Scientist: The target is an LTXXQ motif family protein from Chitinophagaceae: MKKLFFLVVLFTMVYSTKVDAQQNGDRDPAAMMQRMKERIKPSLIEKTKLTDAQADKVIEINFSNQRKRRDIRMDQTLTDEERTKKNTELLEAQNASLKAIPLTDDQVKDVNTFFEEMRKEQMQRRQNSGNGGN

The starting binder is an antibody Fv: VH: EVQLVQSGAEVKKPGSSVKVSCKASGGSFLNDVISWVRQAPGQGLEWMGGIEDFLSYANYAQKFQGRVTITADESTSTAYMELSSLRSEDTAVYYCARMDYEGLDYVSWGQGTLVTVSS VL: NFMLTQPHSVSESPGKTVTISCTRSSGNIAKNPVYWYQQRPGSAPTTVIYRSSKRPSGVPDRFSGSIDSSSNSASLTISGLKTEDEADYYCQSPDSDFAYIVFGGGTKLTVL

Here is the predicted structure of the unmutated complex.
């Protein structure tokens, strides 16, 4: 259940007649994306100095790609070589999407560093809270 | 590892509601999905729904739509499941379960909460 | 929208090997993670296999998981059976969009 991919899919389906089949749980894709942006955007802008509009698009791209990274990790039909190739292709596609916002090469690097640090920090806290220093 | 601690057992009358809590201790559930799974006596595990804490976005099994509400309080790292219009068939142990999509990627379970629905 | 089908029960003698199947009715089991849970009476489930073949820390290596794409099924294999392995076992997998989760019906393992 990755946040951005799920939100984009539901937004498309909301314009169809399928809205009536989902009566409970908050299924407002715009509100979901707004909550995601509210939680990430201040730190992202502080660390990367992006404009508000640039940061919005960066957040959308990042969460769309989280689902894809998980799918590559979980796909048991892939060899290790195929997995590496798909991860490389996904990174290249992500960087192309970031440049198209537009971002400069230096800004793309800063964005990738921001999200990599966020993922590493999350993992270290889990390991540290379980044992205090794995 | 992060532990999930659930609220205590409840006895409820038909037609009432129950709200079960699930607190993550020793860590955060940012980017986690908290699922609610119930088990009636002698029966198997039945998924009721889940919430992505970061977005406070919930999905529900069709069987429970209209009666279940799943929410999260990020400030206390606590998820809630509320089931309304209770019937005797809702007597079950209610579990929360947590997936860590970014970390270890395995499910950890709360201890369960017995909800008994009787007159 | 799919189902996971498990045998209702299996039994085998201590020291032997048992395999519990989990067949997915539609979609591709190999493209989605499969989890296996052990549940003893009166206890919460615990994870014995995640991502179809991996063991959490503390789970003995006599527990293993596998996928068979041709039958669209997963298997939990327990070798060197011990009486403490007597429990209910559930497979679980999400849909491709991870919008919902499906459990198998469960398998009662008896160790005779």
């Amino acid at each position: 259940m990755k946040k951005l991919f799920f939100l984009v899919v539901l937004f498309t389906m909301v314009y169809s007649t399928k809205v009536d089949a989902q009566q409970n749980g908050d299924r407002d894709p715009a509100a979901m994306m707004q909550r995601m942006k509210e939680r990430i955007k201040p730190s992202l802008i502080e660390k990367t100095k992006l404009t508000d509009a640039q940061a919005d698009k960066v957040i959308e791209i990042n969460f769309s790609n989280q689902r894809k990274r998980r799918d590559i990790r979980m796909d048991q039909t892939l060899t290790d070589e195929e997995r590496t190739k798909k991860n490389t292709e996904l990174l290249e596609a992500q960087n192309a999407s970031l440049k198209a916002i537009p971002l400069t090469d230096d800004q793309v690097k800063d964005v990738n560093t921001f999200f990599e640090e966020m993922r590493k920090e999350q993992m270290q806290r889990r390991q540290n809270s379980g044992n205090g220093g794995n | 590892e992060v532990q999930l601690v659930q609220s205590g057992a409840e006895v409820k009358k038909p037609g009432s509601s129950v709200k079960v809590s699930c607190k993550a201790s020793g860590g955060s559930f940012l980017n986690d999905v908290i699922s609610w799974v119930r088990q009636a006596p002698g029966q198997g595990l039945e998924w009721m729904g889940g919430i992505e804490d970061f977005l406070s976005y919930a999905n529900y099994a069709q069987k429970f739509q209209g009666r279940v509400t799943i929410t999260a309080d990020e400030s206390t790292s606590t998820a809630y499941m509320e089931l309304s219009s209770l019937r005797s068939e809702d007597t079950a142990v209610y579990y929360c379960a947590r997936m860590d999509y970014e970390g270890l990627d395995y499910v950890s379970w709360g201890q369960g909460t017995l909800v008994t629905v009787s007159s | 929208n799919f189902m996971l089908t498990q045998p209702h029960s299996v039994s085998e003698s201590p020291g032997k090997t048992v395999t519990i199947s989990c067949t997915r009715s539609s979609g591709n089991i190999a493209k989605n993670p499969v989890y296996w849970y052990q549940q003893r009476p009166g206890s919460a489930p615990t994870t014995v296999i995640y991502r179809s073949s991996k063991r959490p820390s503390g789970v003995p290596d006599r527990f293993s998981g596998s996928i068979d794409s041709s039958s669209n099924s997963a298997s939990l294999t327990i070798s060197g059976l011990k009486t403490e392995d007597e429990a209910d076992y559930y497979c679980q997998s999400p849909d491709s969009d991870f919008a919902y989760i499906v459990f198998g019906g469960g398998t009662k393992l008896t160790v005779l």

Where do they meet?

Colleague: Along helices and loops rich in arginine and methionine. H: and L: mark the binder's heavy and light chains, unprefixed residues are the target's, and numbering is sequential along each chain. CDR-H2 lies against Met32, Met36, Arg39 and Ile40, while the light chain's loops gather around Met74, Asp75 and Gln76. All structures and binding effects here are predictions from modelled interfaces, not measurements.

Scientist: H:Leu55 rests against Met36, and its backbone hydrogen-bonds to Arg35. Would H:Leu55 to His hurt the binder's grip?

Colleague: Yes, it is predicted to weaken binding, so the start remains the running best. The variant has no reliable pose to inspect, but a polar ring plausibly suits the methionine less than leucine does.

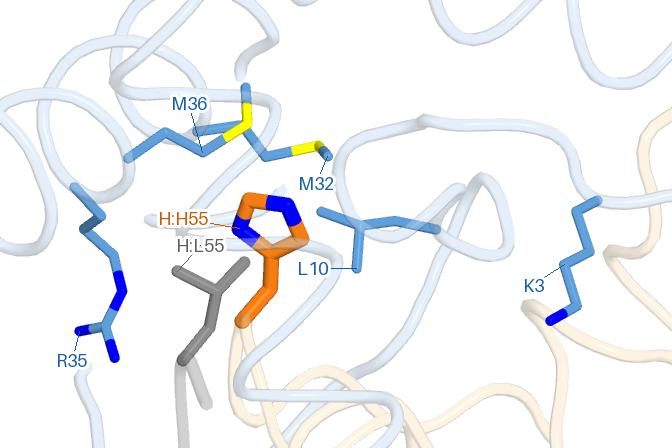
H:Leu55 to His near Met32, Arg35 and Met36, with the old side chain gray, the new one orange and target residues blue. In every panel, a dashed line is a polar contact in that particular model; some don't hold up in repeat predictions, and the text doesn't count them.

Scientist: L:Arg51 touches Met74 and sits close to Arg73. Does L:Arg51 to Trp weaken or strengthen the grip?

Colleague: It strengthens the predicted grip and becomes the running best. Tryptophan keeps the Met74 contact, and in a shifted pose H:Asn31 and the H:Glu102 backbone hydrogen-bond to Gln122 and Arg73, respectively. Relieving repulsion close to Arg73 probably helps.

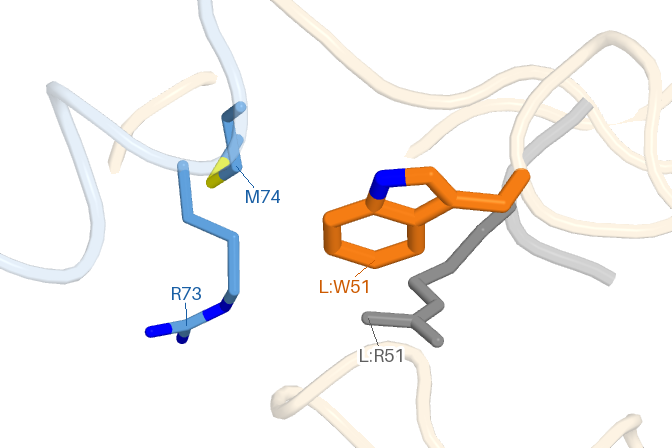
L:Arg51 to Trp, with Arg73 and Met74.

Scientist: H:Asp53 grazes Arg39, and L:Pro33 lies against Met74. In what direction, if any, would H:Asp53 to Pro with L:Pro33 to Phe move binding?

Colleague: Upward in the predictions, so both carry forward. H:Pro53 still only grazes Arg39, while L:Phe33 reaches Met74 and Gln76. The pose shifts, bringing H:Leu30 against Arg39 and taking L:Trp51 off Met74. The larger ring may cover more surface, and proline may stiffen CDR-H2, but neither mutation can be credited alone.

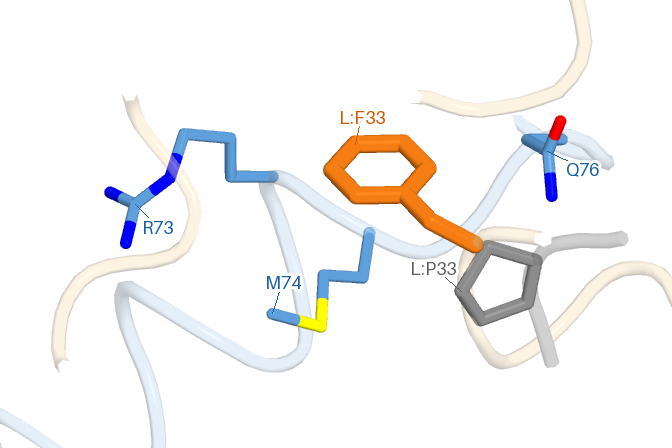
L:Pro33 to Phe, with Arg73, Met74 and Gln76.

Scientist: H:Leu55 now nestles against Arg35 and Met36, and H:Asp105 in CDR-H3 brushes Arg126. Would H:Leu55 to Gln with H:Asp105 to Tyr hurt?

Colleague: Yes, predicted binding is far weaker, and both are dropped. No dependable pose emerges. Another polar replacement faring badly fits a hydrophobic preference at H:55, though the tyrosine could share the blame.

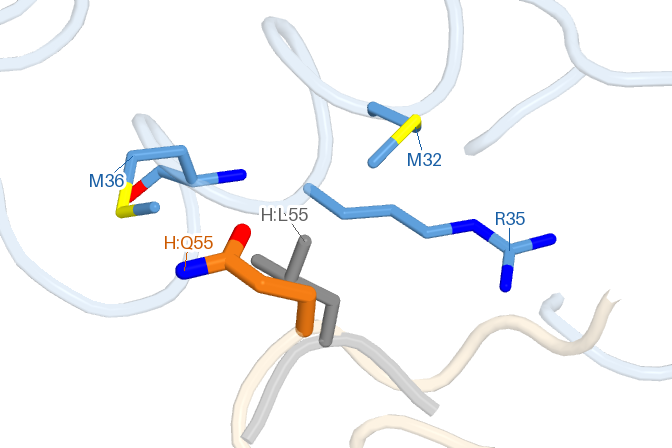
H:Leu55 to Gln laid onto the earlier design's pose, with Met32, Arg35 and Met36.

Scientist: L:Lys31 in CDR-L1 lies along Asp75 and forms a salt bridge with it. Does L:Lys31 to Asn weaken or strengthen the grip?

Colleague: It greatly weakens the computed grip, so lysine stays. Asparagine only skims Arg70, Met74 and Gln76, and the shifted pose loses CDR-H2 hydrogen bonds to Arg35 and Asp28. The likely cause is that a short, neutral side chain cannot replace the charge pairing.

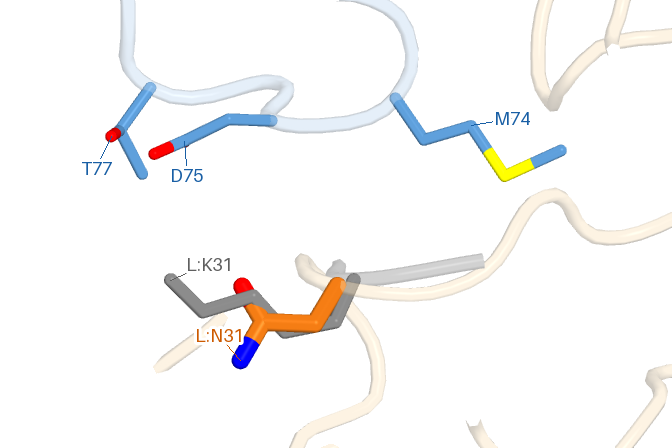
L:Lys31 to Asn, with Met74, Asp75 and Thr77.

Scientist: H:Gly27 hardly reaches Ser129, and L:Phe98 in CDR-L3 leans on Met74. Which way, if any, would H:Gly27 to Pro with L:Phe98 to Met move binding?

Colleague: Downward, as modelled, so neither is kept. Proline remains marginal at Ser129, methionine contacts Arg70 and Met74, and H:Leu30 leaves Arg39. A constrained CDR-H1 or the loss of a rigid aromatic ring could be responsible; this step cannot separate them.

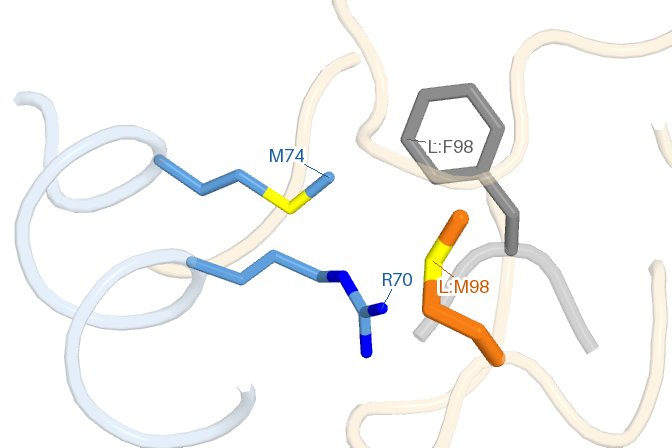
L:Phe98 to Met, with Arg70 and Met74.

Scientist: L:Asp97 forms a salt bridge with Arg67, and H:Gly27 still brushes Ser129. Would H:Gly27 to Trp with L:Asp97 to Gly hurt?

Colleague: No, binding is expected to hold about steady, and the running best stands. Tryptophan grazes Arg125, while glycine trades the salt bridge for a backbone hydrogen bond to Arg27. The pose shifts, and gains such as H:Tyr101 against Arg70 may offset the losses.

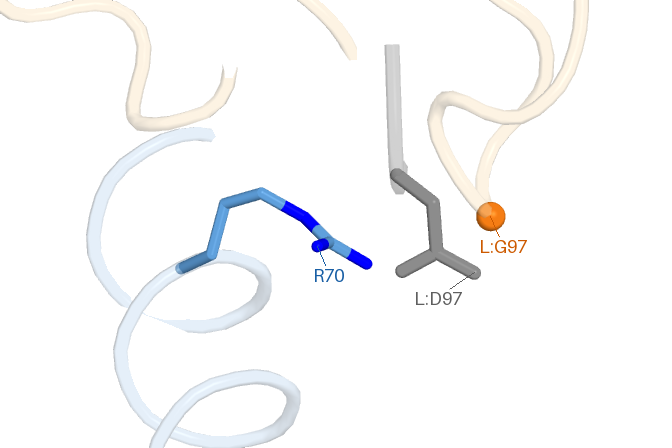
L:Asp97 to Gly near Arg70, with the old binder laid onto the new pose.

Scientist: H:Phe54 presses against Arg39 and Ile40, with a backbone hydrogen bond to Arg39. L:Asn28 has no lasting contact. Does H:Phe54 to Glu with L:Asn28 to Tyr weaken or strengthen the grip?

Colleague: It weakens the predicted grip sharply, and the pair is dropped. Glutamate keeps the backbone bond but loses the packing, tyrosine makes no lasting contact, and H:Leu55 lets go of Arg35. The missing phenyl ring is a likely contributor.

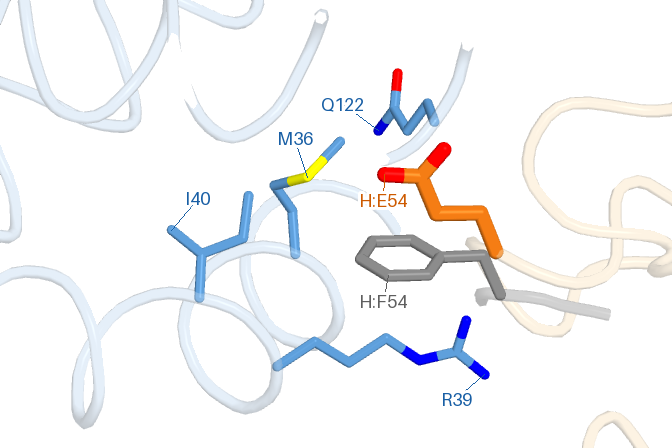
H:Phe54 to Glu, with Met36, Arg39, Ile40 and Gln122.

Scientist: With that ring back against Arg39 and Ile40, in what direction, if any, would H:Phe54 to Glu alone move binding?

Colleague: Downward in the predictions, though less steeply, so phenylalanine stays. Glutamate keeps its backbone bond and packing with Arg39 but loses Ile40. Apparently hydrophobic cover matters more here than an opposite charge. The comparison suggests L:Tyr28 adds a cost in the previous step, although it has no direct contact to explain that.

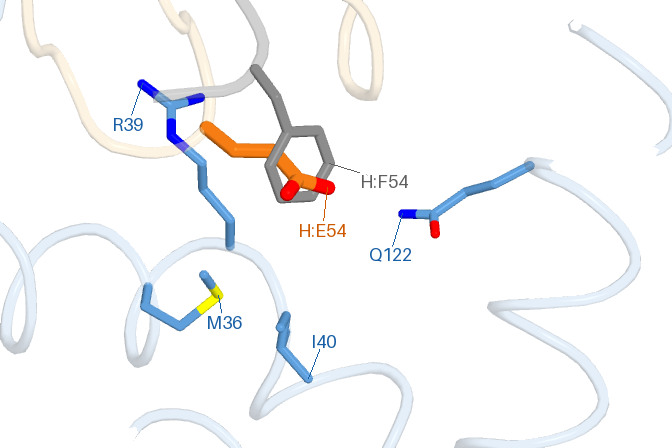
H:Phe54 to Glu as a single mutation, with Met36, Arg39, Ile40 and Gln122.

Scientist: H:Glu52 only just reaches Met32. Would H:Glu52 to Ile hurt the grip?

Colleague: No, it is predicted to improve it, giving a new running best. Isoleucine also only grazes Met32, so direct contact explains little. In the shifted pose, H:Tyr57 moves from Arg27 to Ala31, while Arg27 gains a salt bridge with L:Asp95 and packing from L:Tyr100. Removing a charge beside methionine may favor this arrangement.

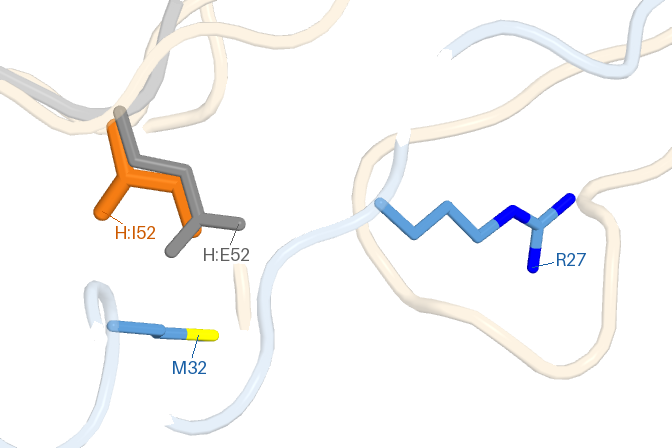
H:Glu52 to Ile, with Arg27 and Met32.

Scientist: H:Phe54 still covers Arg39 and Ile40. Does H:Phe54 to Asp weaken or strengthen the grip?

Colleague: It weakens modelled binding greatly and is not kept. Aspartate scarcely meets Arg39, losing both the packing and the backbone bond. Being shorter than glutamate, it probably replaces even less of the ring's surface.

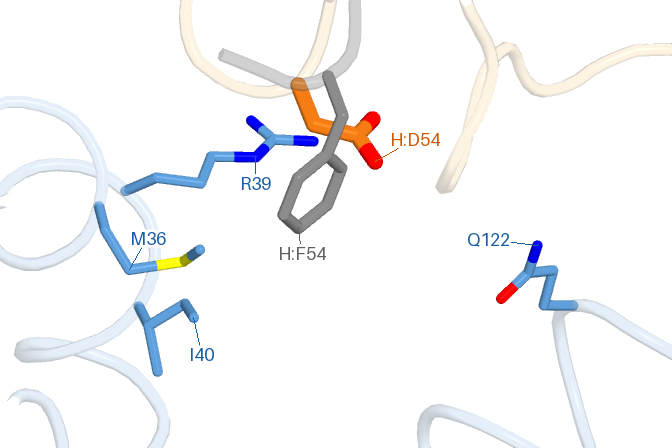
H:Phe54 to Asp, with Met36, Arg39, Ile40 and Gln122.

Scientist: L:Asn32 hydrogen-bonds through its backbone to Gln76. Which way, if any, would L:Asn32 to Ile move binding?

Colleague: Predicted binding essentially stays put, as does the running best. Isoleucine makes the same bond despite a shift in pose, presumably because a main-chain contact depends little on the side chain.

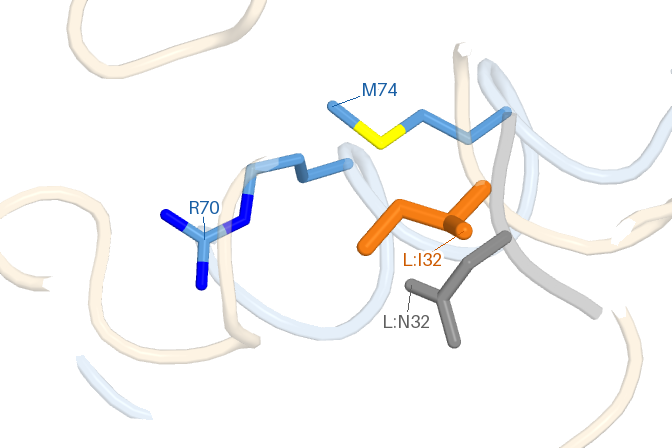
L:Asn32 to Ile, with Arg70 and Met74.

Scientist: L:Asp95 has its salt bridge with Arg27, while L:Val102 makes no consistent contact. Would L:Asp95 to Tyr with L:Val102 to Ile hurt?

Colleague: No, computed binding holds roughly level, and neither carries forward. Tyrosine gives up the salt bridge and makes a backbone hydrogen bond to Arg70, while isoleucine remains unengaged. L:Tyr100 leaves Arg27, but L:Phe98 meets Met32, so the exchanges may balance.

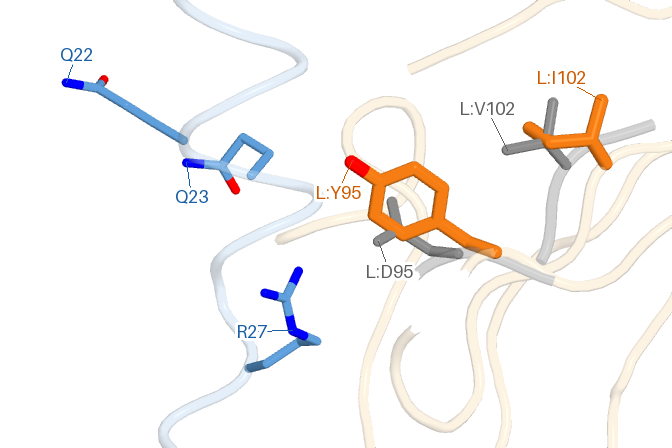
L:Asp95 to Tyr and L:Val102 to Ile, with Gln22, Gln23 and Arg27.

Scientist: L:Phe33 lies against Arg73, Met74 and Gln76, and L:Trp51 now just brushes Gln76. Does L:Phe33 to Tyr with L:Trp51 to Lys weaken or strengthen the grip?

Colleague: It strengthens the predicted grip, and both join the running best. Tyrosine keeps Met74 and hydrogen-bonds to the Arg73 backbone, while the heavy framework gains contacts with Gln22, Gly25 and Asp26. Lysine has no stable target contact, so it seems to escape the repulsion the original arginine meets. The new hydroxyl may help, but its effect is not isolated.

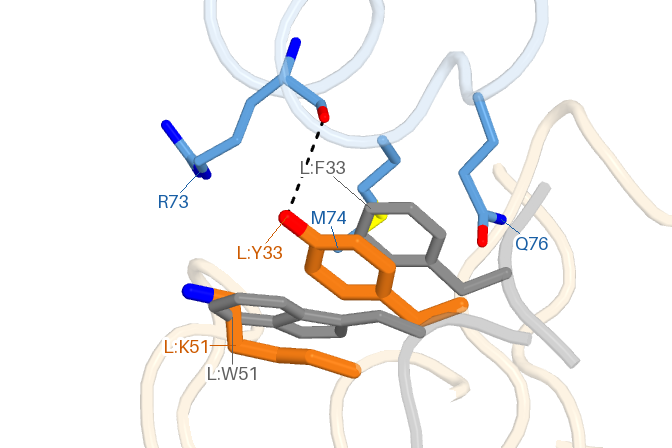
L:Phe33 to Tyr and L:Trp51 to Lys, with Arg73, Met74 and Gln76.

Scientist: H:Tyr57 bonds to the Asp28 backbone and touches Met32, much as L:Tyr33 does with Arg73 and Met74. In what direction, if any, would H:Tyr57 to Phe with L:Tyr33 to Phe move binding?

Colleague: No clear direction is predicted, so both tyrosines stay. The hydrogen bonds disappear, but H:Phe57 covers Ala31 and Met32, and L:Phe33 covers Met74 and Gln76. Ring packing may matter more than the hydroxyls, which cautions against crediting the previous gain to tyrosine alone.

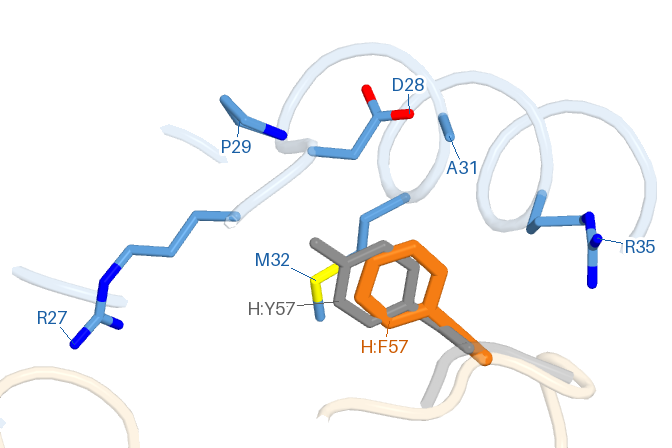
H:Tyr57 to Phe, with Asp28, Ala31, Met32 and neighboring target residues.

Scientist: H:Met99 has no persistent contact, and L:Pro94 skims Arg70. Would H:Met99 to Gln with L:Pro94 to Phe hurt?

Colleague: Yes, binding is expected to weaken, so both are dropped. Glutamine remains unengaged, phenylalanine grazes Met74, and L:Tyr33 gains contact with Gln76. These contacts do not explain the decline; either mutation might disturb its CDR3 loop.

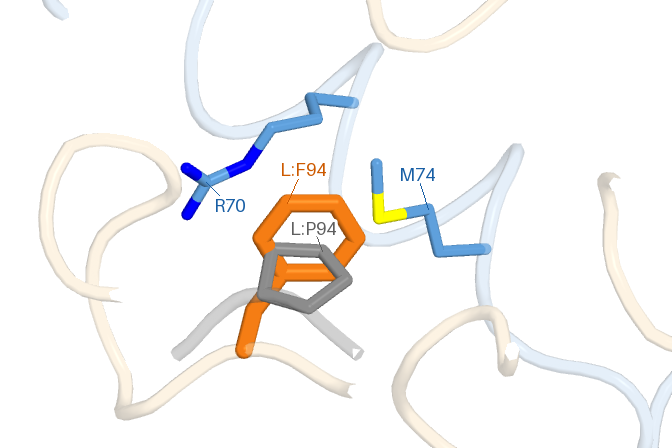
L:Pro94 to Phe, with Arg70 and Met74.

Scientist: Which design ranks best overall?

Colleague: The one carrying H:Glu52 to Ile, H:Asp53 to Pro, L:Pro33 to Tyr and L:Arg51 to Lys. It is predicted to bind far better than the start, with a confidently modelled interface: VH: EVQLVQSGAEVKKPGSSVKVSCKASGGSFLNDVISWVRQAPGQGLEWMGGIIPFLSYANYAQKFQGRVTITADESTSTAYMELSSLRSEDTAVYYCARMDYEGLDYVSWGQGTLVTVSS VL: NFMLTQPHSVSESPGKTVTISCTRSSGNIAKNYVYWYQQRPGSAPTTVIYKSSKRPSGVPDRFSGSIDSSSNSASLTISGLKTEDEADYYCQSPDSDFAYIVFGGGTKLTVL

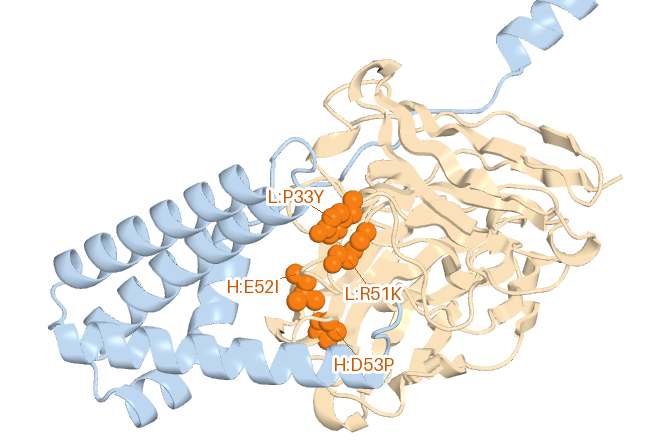
The final complex, with the target pale blue, the binder pale orange and side chains that differ from the start as orange spheres.

Scientist: What does this target want from a binder?

Colleague: The predictions favor a hydrophobic CDR-H2 against the helix from Met32 to Ile40: phenylalanine at H:54, leucine at H:55, an aromatic ring at H:57, and isoleucine over glutamate at H:52. On the light chain, they favor lysine at L:31 for Asp75 and an aromatic ring at L:33 over Met74, though that ring, H:Pro53 and L:Lys51 all arrive in paired mutations.

Acidic H:Asp32, H:Asp100 and H:Glu102 pair with target arginines in the final model, but no step tests them, and the salt bridges from L:95 and L:97 appear replaceable. The predictions argue against acids at H:54 despite the neighboring arginine, polar residues at H:55, losing the lysine at L:31, and probably a positive charge held close to Arg73.